# A nanobody against thioredoxin from candidate division WOR-3

Target, numbered sequentially from its first residue: MILYLFGNQNCDICKKILEKLRYYKENFNKDIEIIYFDTETPDGMAEACFYDVWDIPQVILMKDGKIIKRWQKTAPTFEELNQLWKS

Starting binder, a nanobody numbered the same way: DVQLVESGGGLVQAGGSLRVSCAASGRTSGIYVMGWFRQAPGKEREFVAAIRLSDGSAYYADSVKGRFTISRDSAKNTVYLQMNSLKPEDTAVYYCAAFGRLGGYSRPGFNYEIYWGQGTQVTVSS

Modelled complex:
């Protein structure tokens, strides 16, 4: 499973969410991948548009190439992540 | 297999307006977004505006919001960028971009391709 985070440099909430997700990875599930997309860049904008992300921050949980869940302007809780990882 | 041809650009005084356009040709059926990026000397290419071709939804960088308008003519596969209230910091090479879907994969960097135009210079003098 992979976590996508869409954000940019001017977004303090995006930075806080990234720190929270990295903390989860380090302390609860080192096998989870976190990929950050900067929507100011060409590749970040292309990915945002591909997944219909038009407002940041957004977190998307991906499994086997499919969107499992989205969180807008918030992070998943660690308990949510643990439950989704087991399913 | 997608060609982007830009037109417009030039020299304009601060506070002025300019309109650039970009026509897409070739294998355009997979294009889901067209838009504009810009690059000033010594800087990275940065997002300006994009329009989703399915529904015409537009997205703008904060630095141009309220001053620039992106629009499209779906019959011609053409997008336009109307630039109003131009500032010297808007001086850059403006690149048309098109995002095309790639089949088969849902991996970052592998589910799309970015096509670029040749760029057109916009210079805003004070």
């Amino acid at each position: 499973m992979i976590l996508y985070l869409f954000g940019n440099q001017n977004c303090d909430i995006c930075k806080k969410i990234l720190e929270k997700l990295r903390y989860y990875k380090e302390n609860f599930n080192k096998d989870i991948e976190i990929i950050y997309f900067d929507t100011e860049t060409p590749d970040g904008m292309a990915e945002a548009c591909f997944y219909d992300v038009w407002d940041i921050p957004q977190v998307i949980l991906m499994k086997d190439g499919k969107i499992i869940k989205r969180w807008q302007k918030t992070a998943p809780t660690f308990e949510e992540l643990n439950q989704l990882w087991k399913s | 297999d997608v060609q982007l041809v830009e037109s417009g650009g030039g020299l304009v005084q601060a506070g002025g307006s300019l309109r650039v356009s970009c026509a897409a040709s070739g294998r355009t059926s997979g294009i889901y977004v067209m838009g504009w990026f810009r690059q000033a000397p010594g800087k990275e290419r940065e997002f300006v505006a994009a329009i989703r071709l399915s529904d015409g939804s537009a997205y703008y960088a904060d630095s141009v919001k309220g001053r620039f308008t992106i629009s499209r003519d779906s019959a011609k596969n053409t997008v336009y960028l109307q630039m109003n209230s131009l500032k010297p910091e808007d001086t850059a090479v403006y690149y048309c971009a098109a995002f095309g879907r790639l089949g088969g994969y849902s991996r970052p960097g592998f589910n799309y391709e970015i096509y670029w135009g040749q760029g057109t210079q916009v210079t805003v003098s004070s």

No laboratory measurement stands behind what follows: the structures and the binding outcomes alike are computed predictions.

## 1. Position 108

Problem: I hope you don't mind my asking, but does P108Y, a replacement in CDR3, reduce how well the binder holds onto the target?

Solution: Yes, the predicted hold is weaker, so the starting design remains the incumbent, the best so far. The binder's Pro108 packs on the target's Tyr4 and Phe37, whereas Tyr108 meets Ile35 instead. Nearby, the binder's Phe99 loses Cys49, and its Arg101 and Asn111 lose Phe50. The bulkier side chain probably disturbs a fit that proline allowed.

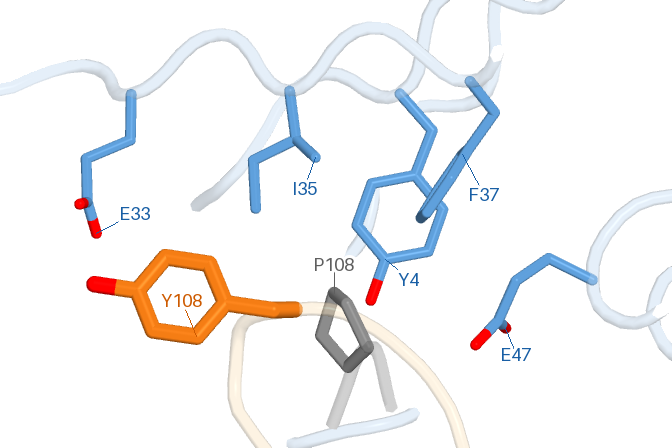
P108Y in close-up, with the old side chain gray, the new one orange, and the target's Tyr4, Glu33, Ile35, Phe37 and Glu47 blue. Dashes in these pictures mark polar contacts in a single prediction; the text counts only contacts that most of the models share.

## 2. Position 99

Problem: What is the expected affinity change for the F99M variant, also altered in CDR3?

Solution: A large decrease, and the incumbent stays. The binder's Phe99 packs on the target's Met45, Ala46 and Cys49. The variant's interface cannot be modelled with confidence, so no new contacts can be described. Methionine is hydrophobic too, which suggests that the aromatic ring itself matters here.

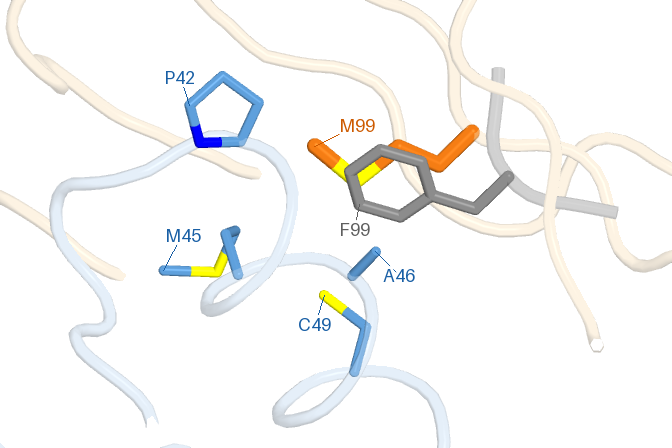
F99M in close-up, with the target's Pro42, Met45, Ala46 and Cys49.

## 3. Position 111

Problem: Is N111V, in CDR3, likely to strengthen binding?

Solution: No, it is predicted to weaken it, and the incumbent is kept. The binder's Asn111 hydrogen-bonds to the target's Glu47 and Tyr51 and packs on Phe50; Val111 makes no lasting contact. The binder's Phe110 picks up Glu47 and Phe50, but Phe99 loses Cys49 and Ile114 loses Ala46. Valine's side chain cannot hydrogen-bond, a likely part of the cost.

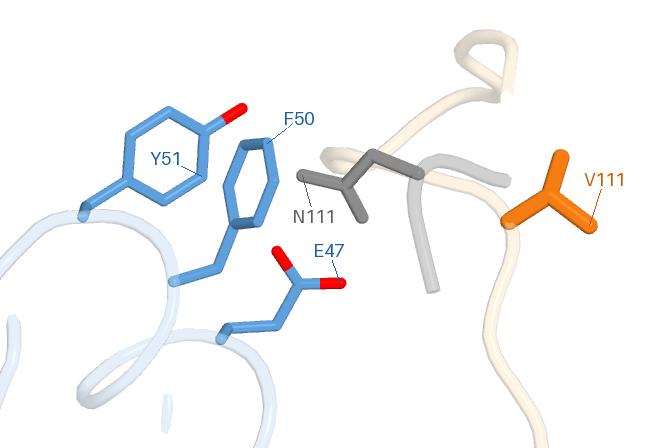
N111V in close-up, with the target's Glu47, Phe50 and Tyr51.

## 4. Positions 99, 108 and 112

Problem: Does the hold on the target suffer when three CDR3 replacements, F99I/P108Y/Y112F, are made together?

Solution: Yes, the model expects a weaker hold, and the incumbent is unchanged. Ile99 keeps only Ala46 of the target residues Phe99 packed on, Tyr108 again swaps Tyr4 and Phe37 for Ile35, and Phe112 keeps Tyr112's packing on Asp43, Ala46 and Glu47 but loses its hydrogen bond to Asp43. The binder's Arg107 gains a salt bridge with Glu33, evidently not enough to compensate. The shares of the three cannot be separated.

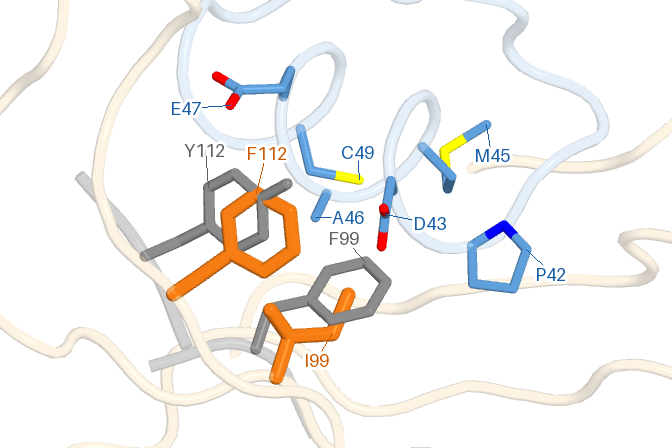
Y112F and F99I in close-up, with the target's Pro42, Asp43, Met45, Ala46, Glu47 and Cys49.

## 5. Positions 32, 52 and 114

Problem: What affinity change is expected for Y32L/R52K/I114F, which touches CDR1, CDR2 and CDR3 at once?

Solution: A large decrease by prediction; the incumbent stands. In it, Tyr32's side chain hydrogen-bonds to the backbone of the target's Ala46 and packs on Cys49 and Phe50, Arg52 forms a salt bridge with Asp52, and Ile114 packs on Pro42, Asp43 and Ala46. None of the new side chains can be placed reliably, so the contacts cannot say which replacement does the harm.

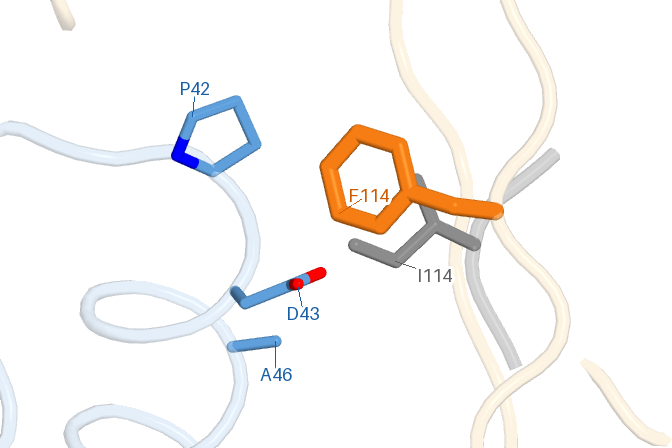
I114F in close-up, with the target's Pro42, Asp43 and Ala46.

## 6. Position 112

Problem: Is Y112K, in CDR3, likely to strengthen binding?

Solution: Probably not: weaker binding is predicted, and the incumbent remains. Tyr112 hydrogen-bonds to the target's Asp43 and packs on Asp43, Ala46 and Glu47, while Lys112 settles on nothing, despite those two acidic neighbours. The binder's Asn111 also loses Phe50 and its bond to Tyr51. Lysine's charge seems a poor substitute for tyrosine's packing surface.

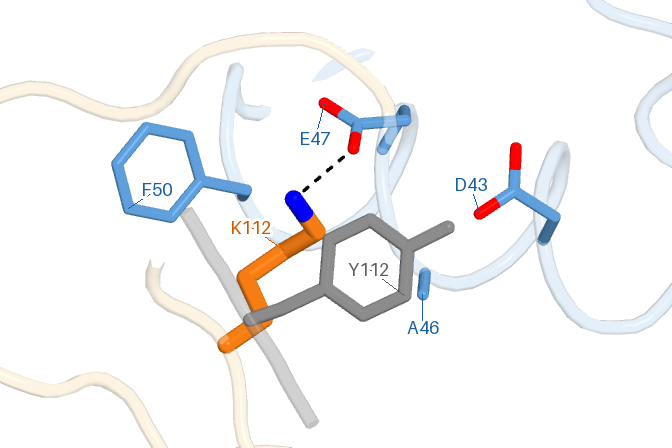
Y112K in close-up, with the target's Asp43, Ala46, Glu47 and Phe50.

## 7. Position 106

Problem: Does S106N, in CDR3, reduce how well the binder holds on?

Solution: No, the predicted hold becomes firmer, and this variant is the new incumbent. The binder's Ser106 merely packs on the target's Gly65; the side chain of Asn106 hydrogen-bonds to that glycine's backbone. The longer polar side chain probably makes this bond possible.

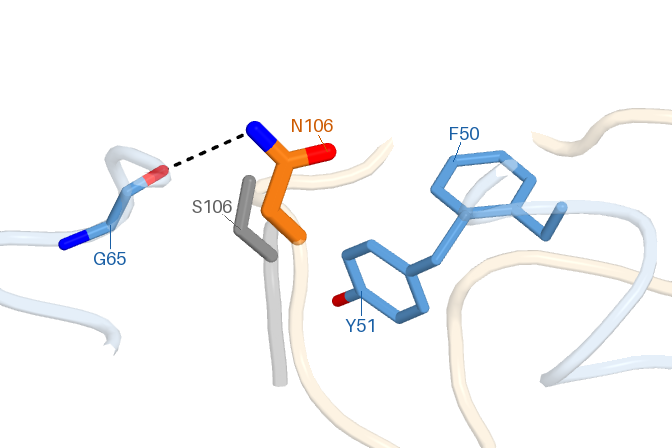
S106N in close-up, with the target's Phe50, Tyr51 and Gly65.

## 8. Positions 59 and 109

Problem: What is the expected affinity change for Y59K/G109R, one replacement in CDR2 and one in CDR3?

Solution: An increase, and the variant becomes the incumbent. Lys59 keeps Tyr59's packing on the target's Trp54 and adds a side-chain hydrogen bond to its backbone. Gly109's backbone bond to Glu47 gives way to a salt bridge from Arg109, as opposite charges would favor. The whole pose shifts too: the binder's Tyr32 now bonds to Asp52, and its Val33 and Ser57 reach Trp54. Credit cannot be divided between the two.

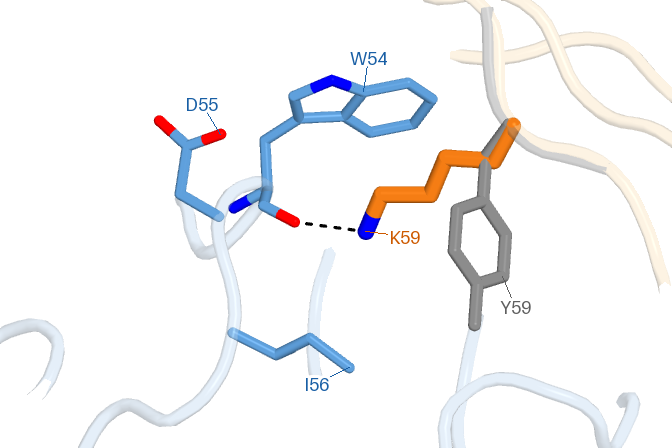
Y59K in close-up, with the old binder laid onto the new pose and the target's Trp54, Asp55 and Ile56.

## 9. Position 108 after the shift

Problem: Is P108S likely to strengthen binding?

Solution: No, it is probably neutral, and the incumbent stays. In the shifted pose, the binder's Pro108 has only a faint contact with the target's Phe50, and Ser108 has nothing dependable. With so little to lose, a small effect is unsurprising.

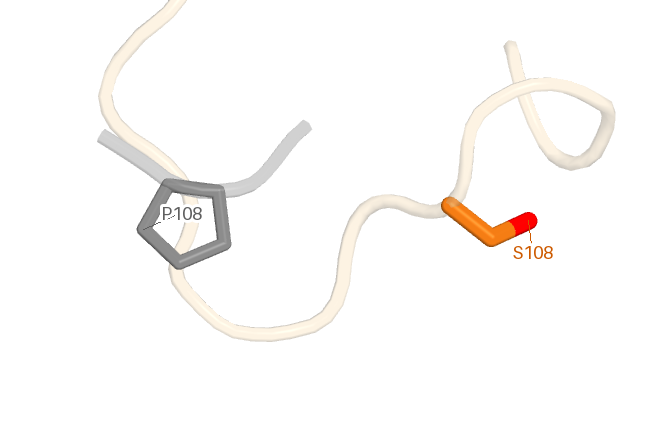
P108S in close-up, with the old binder laid onto the new pose and no target residue near enough to be drawn.

## 10. Positions 57, 99 and 109

Problem: Does S57T/F99N/R109Q, with one replacement in CDR2 and two in CDR3, loosen the hold?

Solution: Yes, by a wide margin in the prediction, so the incumbent is retained. It has Ser57 bonded to and packed on the target's Trp54, Phe99 packed on Pro42, Met45, Ala46 and Cys49, and Arg109 paired with Glu47. The variant yields no trustworthy interface. Polar asparagine suits Phe99's largely hydrophobic surroundings poorly, but the blame cannot be assigned.

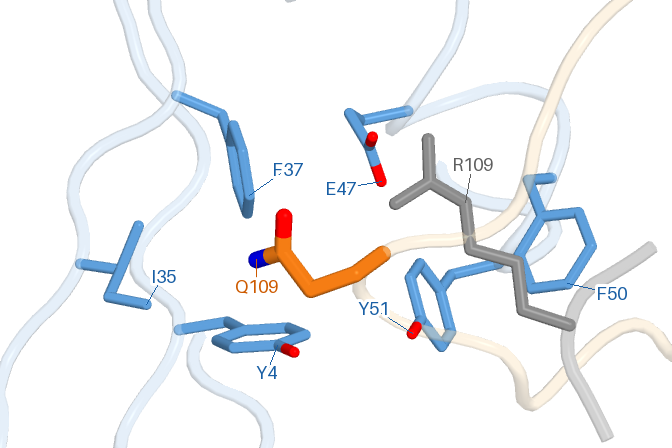
R109Q in close-up, with the variant laid onto the earlier design's pose and the target's Tyr4, Ile35, Phe37, Glu47, Phe50 and Tyr51.

## 11. Positions 108 and 112

Problem: What change in affinity is expected for P108S/Y112I, both in CDR3?

Solution: A large decrease, and the incumbent holds its place. Ile112 keeps Tyr112's packing on the target's Ala46 and Glu47 and even adds Phe50. Elsewhere, though, the binder's Arg101 loses its salt bridge with Asp52, and Tyr32 its hydrogen bond there. P108S alone is neutral, so the drop probably involves Y112I or the pairing; those lost polar links may contribute.

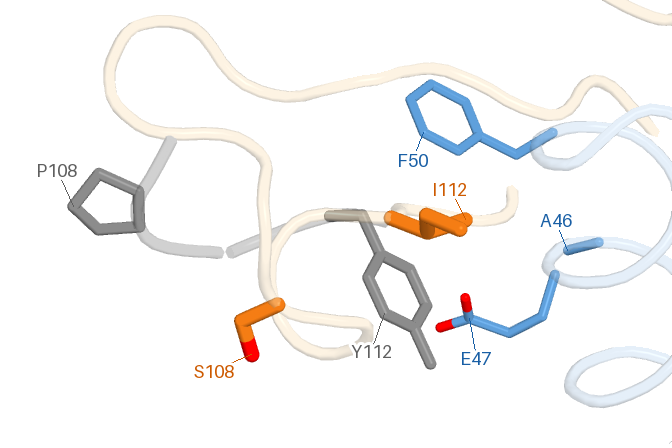
Y112I and P108S in close-up, with the old binder laid onto the new pose and the target's Ala46, Glu47 and Phe50.

## 12. Position 114

Problem: Is I114L, in CDR3, likely to strengthen binding?

Solution: No, it is predicted to weaken it greatly, and the incumbent stays. The binder's Ile114 packs on the target's Pro42 and Ala46; Leu114 only grazes Pro42. Ser57 also loses its bond to Trp54, and Phe99 loses Pro42. Both side chains are hydrophobic and alike in size, so the difference in shape is the likelier cause.

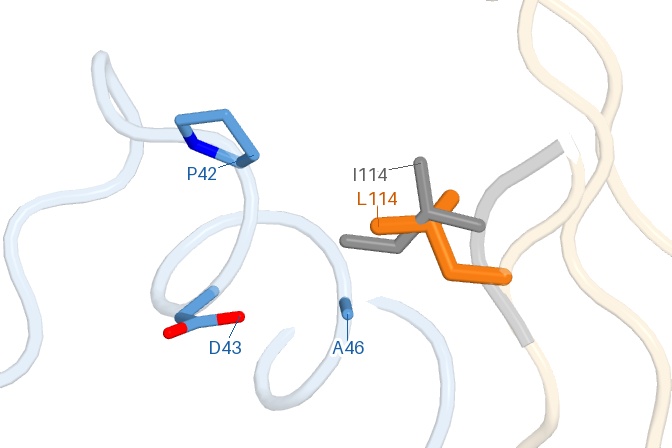
I114L in close-up, with the target's Pro42, Asp43 and Ala46.

## 13. Positions 101, 106 and 112

Problem: Does R101K/N106K/Y112M, all in CDR3, reduce the hold?

Solution: No, the predicted hold is about the same, and the incumbent is kept. Lys101 loses Arg101's salt bridge with the target's Asp52 and its packing on Cys49, and Lys106 loses Asn106's side-chain bond to the backbone of Ile67. Met112 packs on Ala46, Cys49 and Phe50, where Tyr112 has Ala46 and Glu47. That added hydrophobic contact may offset the losses.

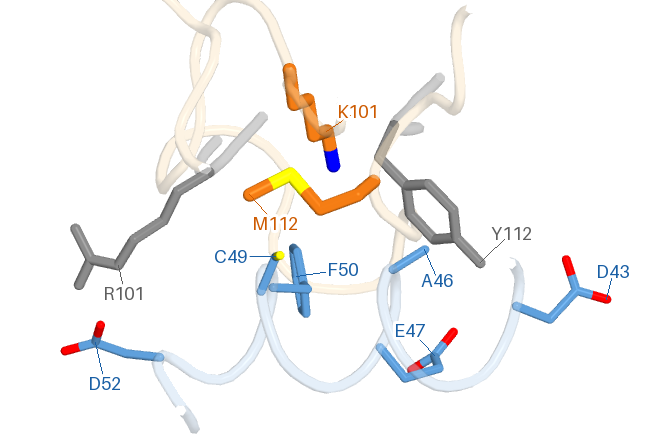
Y112M and R101K in close-up, with the target's Asp43, Ala46, Glu47, Cys49, Phe50 and Asp52.

## 14. Positions 52 and 112

Problem: What is the expected affinity change for R52Y/Y112A, in CDR2 and CDR3?

Solution: A large decrease; the incumbent remains. Tyr52 keeps Arg52's packing on the target's Trp54 and gains Cys49, including a side-chain bond to its backbone. Ala112, however, retains only a backbone hydrogen bond to Glu47, and the binder's Tyr32 loses Asp52. Alanine is probably too small to replace tyrosine's packing, though the pair was not separated.

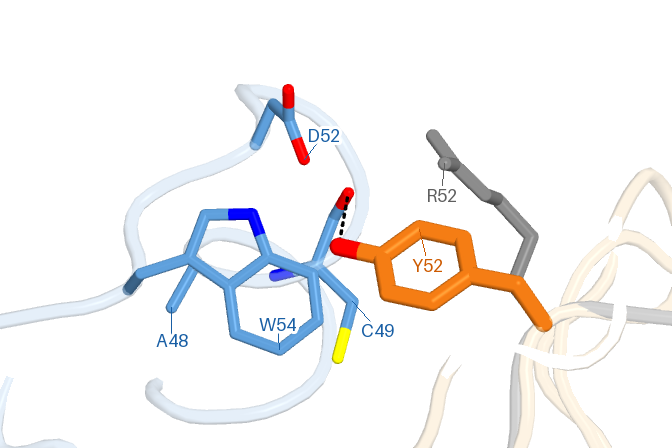
R52Y in close-up, with the old binder laid onto the new pose and the target's Ala48, Cys49, Asp52 and Trp54.

## 15. Positions 32, 100 and 112

Problem: Is Y32S/G100A/Y112I, with one replacement in CDR1 and two in CDR3, likely to strengthen binding?

Solution: Yes, likely, and it becomes the incumbent. Ser32 gives up Tyr32's bond to the target's Asp52 and most of its contact with Cys49, and Ala100 loses a faint touch on Cys49. Ile112 packs on Ala46, Cys49 and Phe50, a hydrophobic match that may outweigh these losses. Y112I fared badly beside P108S, so its value appears to depend on its company.

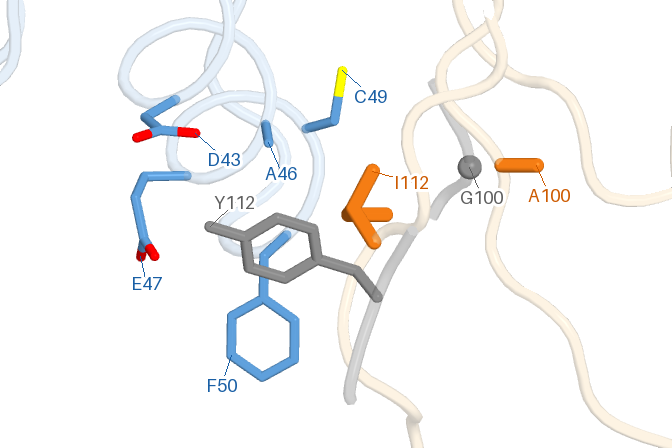
Y112I and G100A in close-up, with the target's Asp43, Ala46, Glu47, Cys49 and Phe50.

## 16. Positions 52 and 101

Problem: Does R52W/R101Y, in CDR2 and CDR3, reduce how well the binder holds onto the target?

Solution: Yes, the predicted hold is far weaker, and the incumbent is unchanged. Trp52 keeps the target's Trp54 and adds Met45. Tyr101 still bonds to the backbone of Cys49 but loses Arg101's bond to the backbone of Phe50 and its salt bridge with Asp52. The binder's Val33 and Ser57 also lose Trp54. Tyrosine has no positive charge to offer Asp52, a plausible part of the damage.

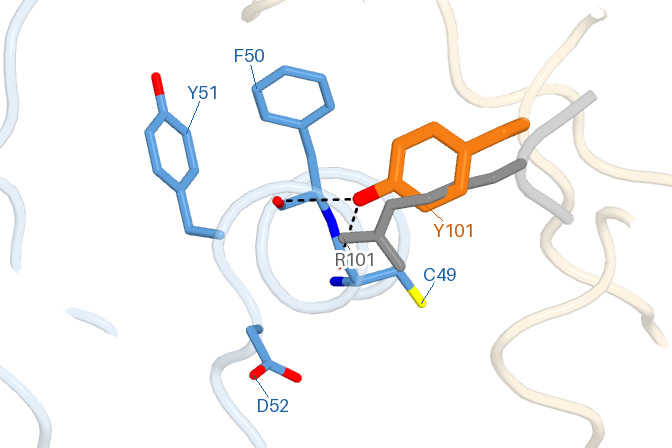
R101Y in close-up, with the target's Cys49, Phe50, Tyr51 and Asp52.

## The overall best

The last incumbent, Y32S/G100A/Y112I built on S106N and Y59K/G109R, is the best design overall, with binding predicted to be far stronger than the start's.

Final binder: DVQLVESGGGLVQAGGSLRVSCAASGRTSGISVMGWFRQAPGKEREFVAAIRLSDGSAKYADSVKGRFTISRDSAKNTVYLQMNSLKPEDTAVYYCAAFARLGGYNRPRFNIEIYWGQGTQVTVSS

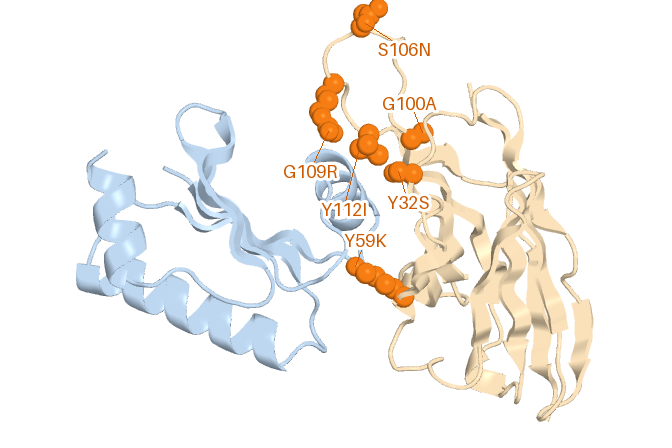
The whole final complex, with the target pale blue, the binder pale orange, and the side chains that differ from the start shown as orange spheres.

## What this target wants from a binder

The predictions favor a hydrophobic core in CDR3 set against the target's Pro42, Met45, Ala46, Cys49 and Phe50. Position 99 wants phenylalanine: methionine alone is costly, and isoleucine and asparagine appear only in groups that weaken. Position 114 wants isoleucine, since even leucine is costly. Position 112 is less settled: isoleucine serves in the final design but not beside P108S, methionine is tolerated in company, and lysine is best avoided.

Around that core, polar partners help. Arginine at 101 can pair with the target's Asp52, though a group containing lysine there is neutral. Asparagine at 106 is favored over serine, and asparagine at 111 over valine, the latter tested only before the pose shifted. Lysine at 59 and arginine at 109 help as a pair, near Trp54 and Glu47. Arginine at 52 is the cautious choice, because every group replacing it falls sharply, though it is never tested alone. Position 108 tolerates serine in the shifted pose, but tyrosine, tried only in the original one, is worth avoiding.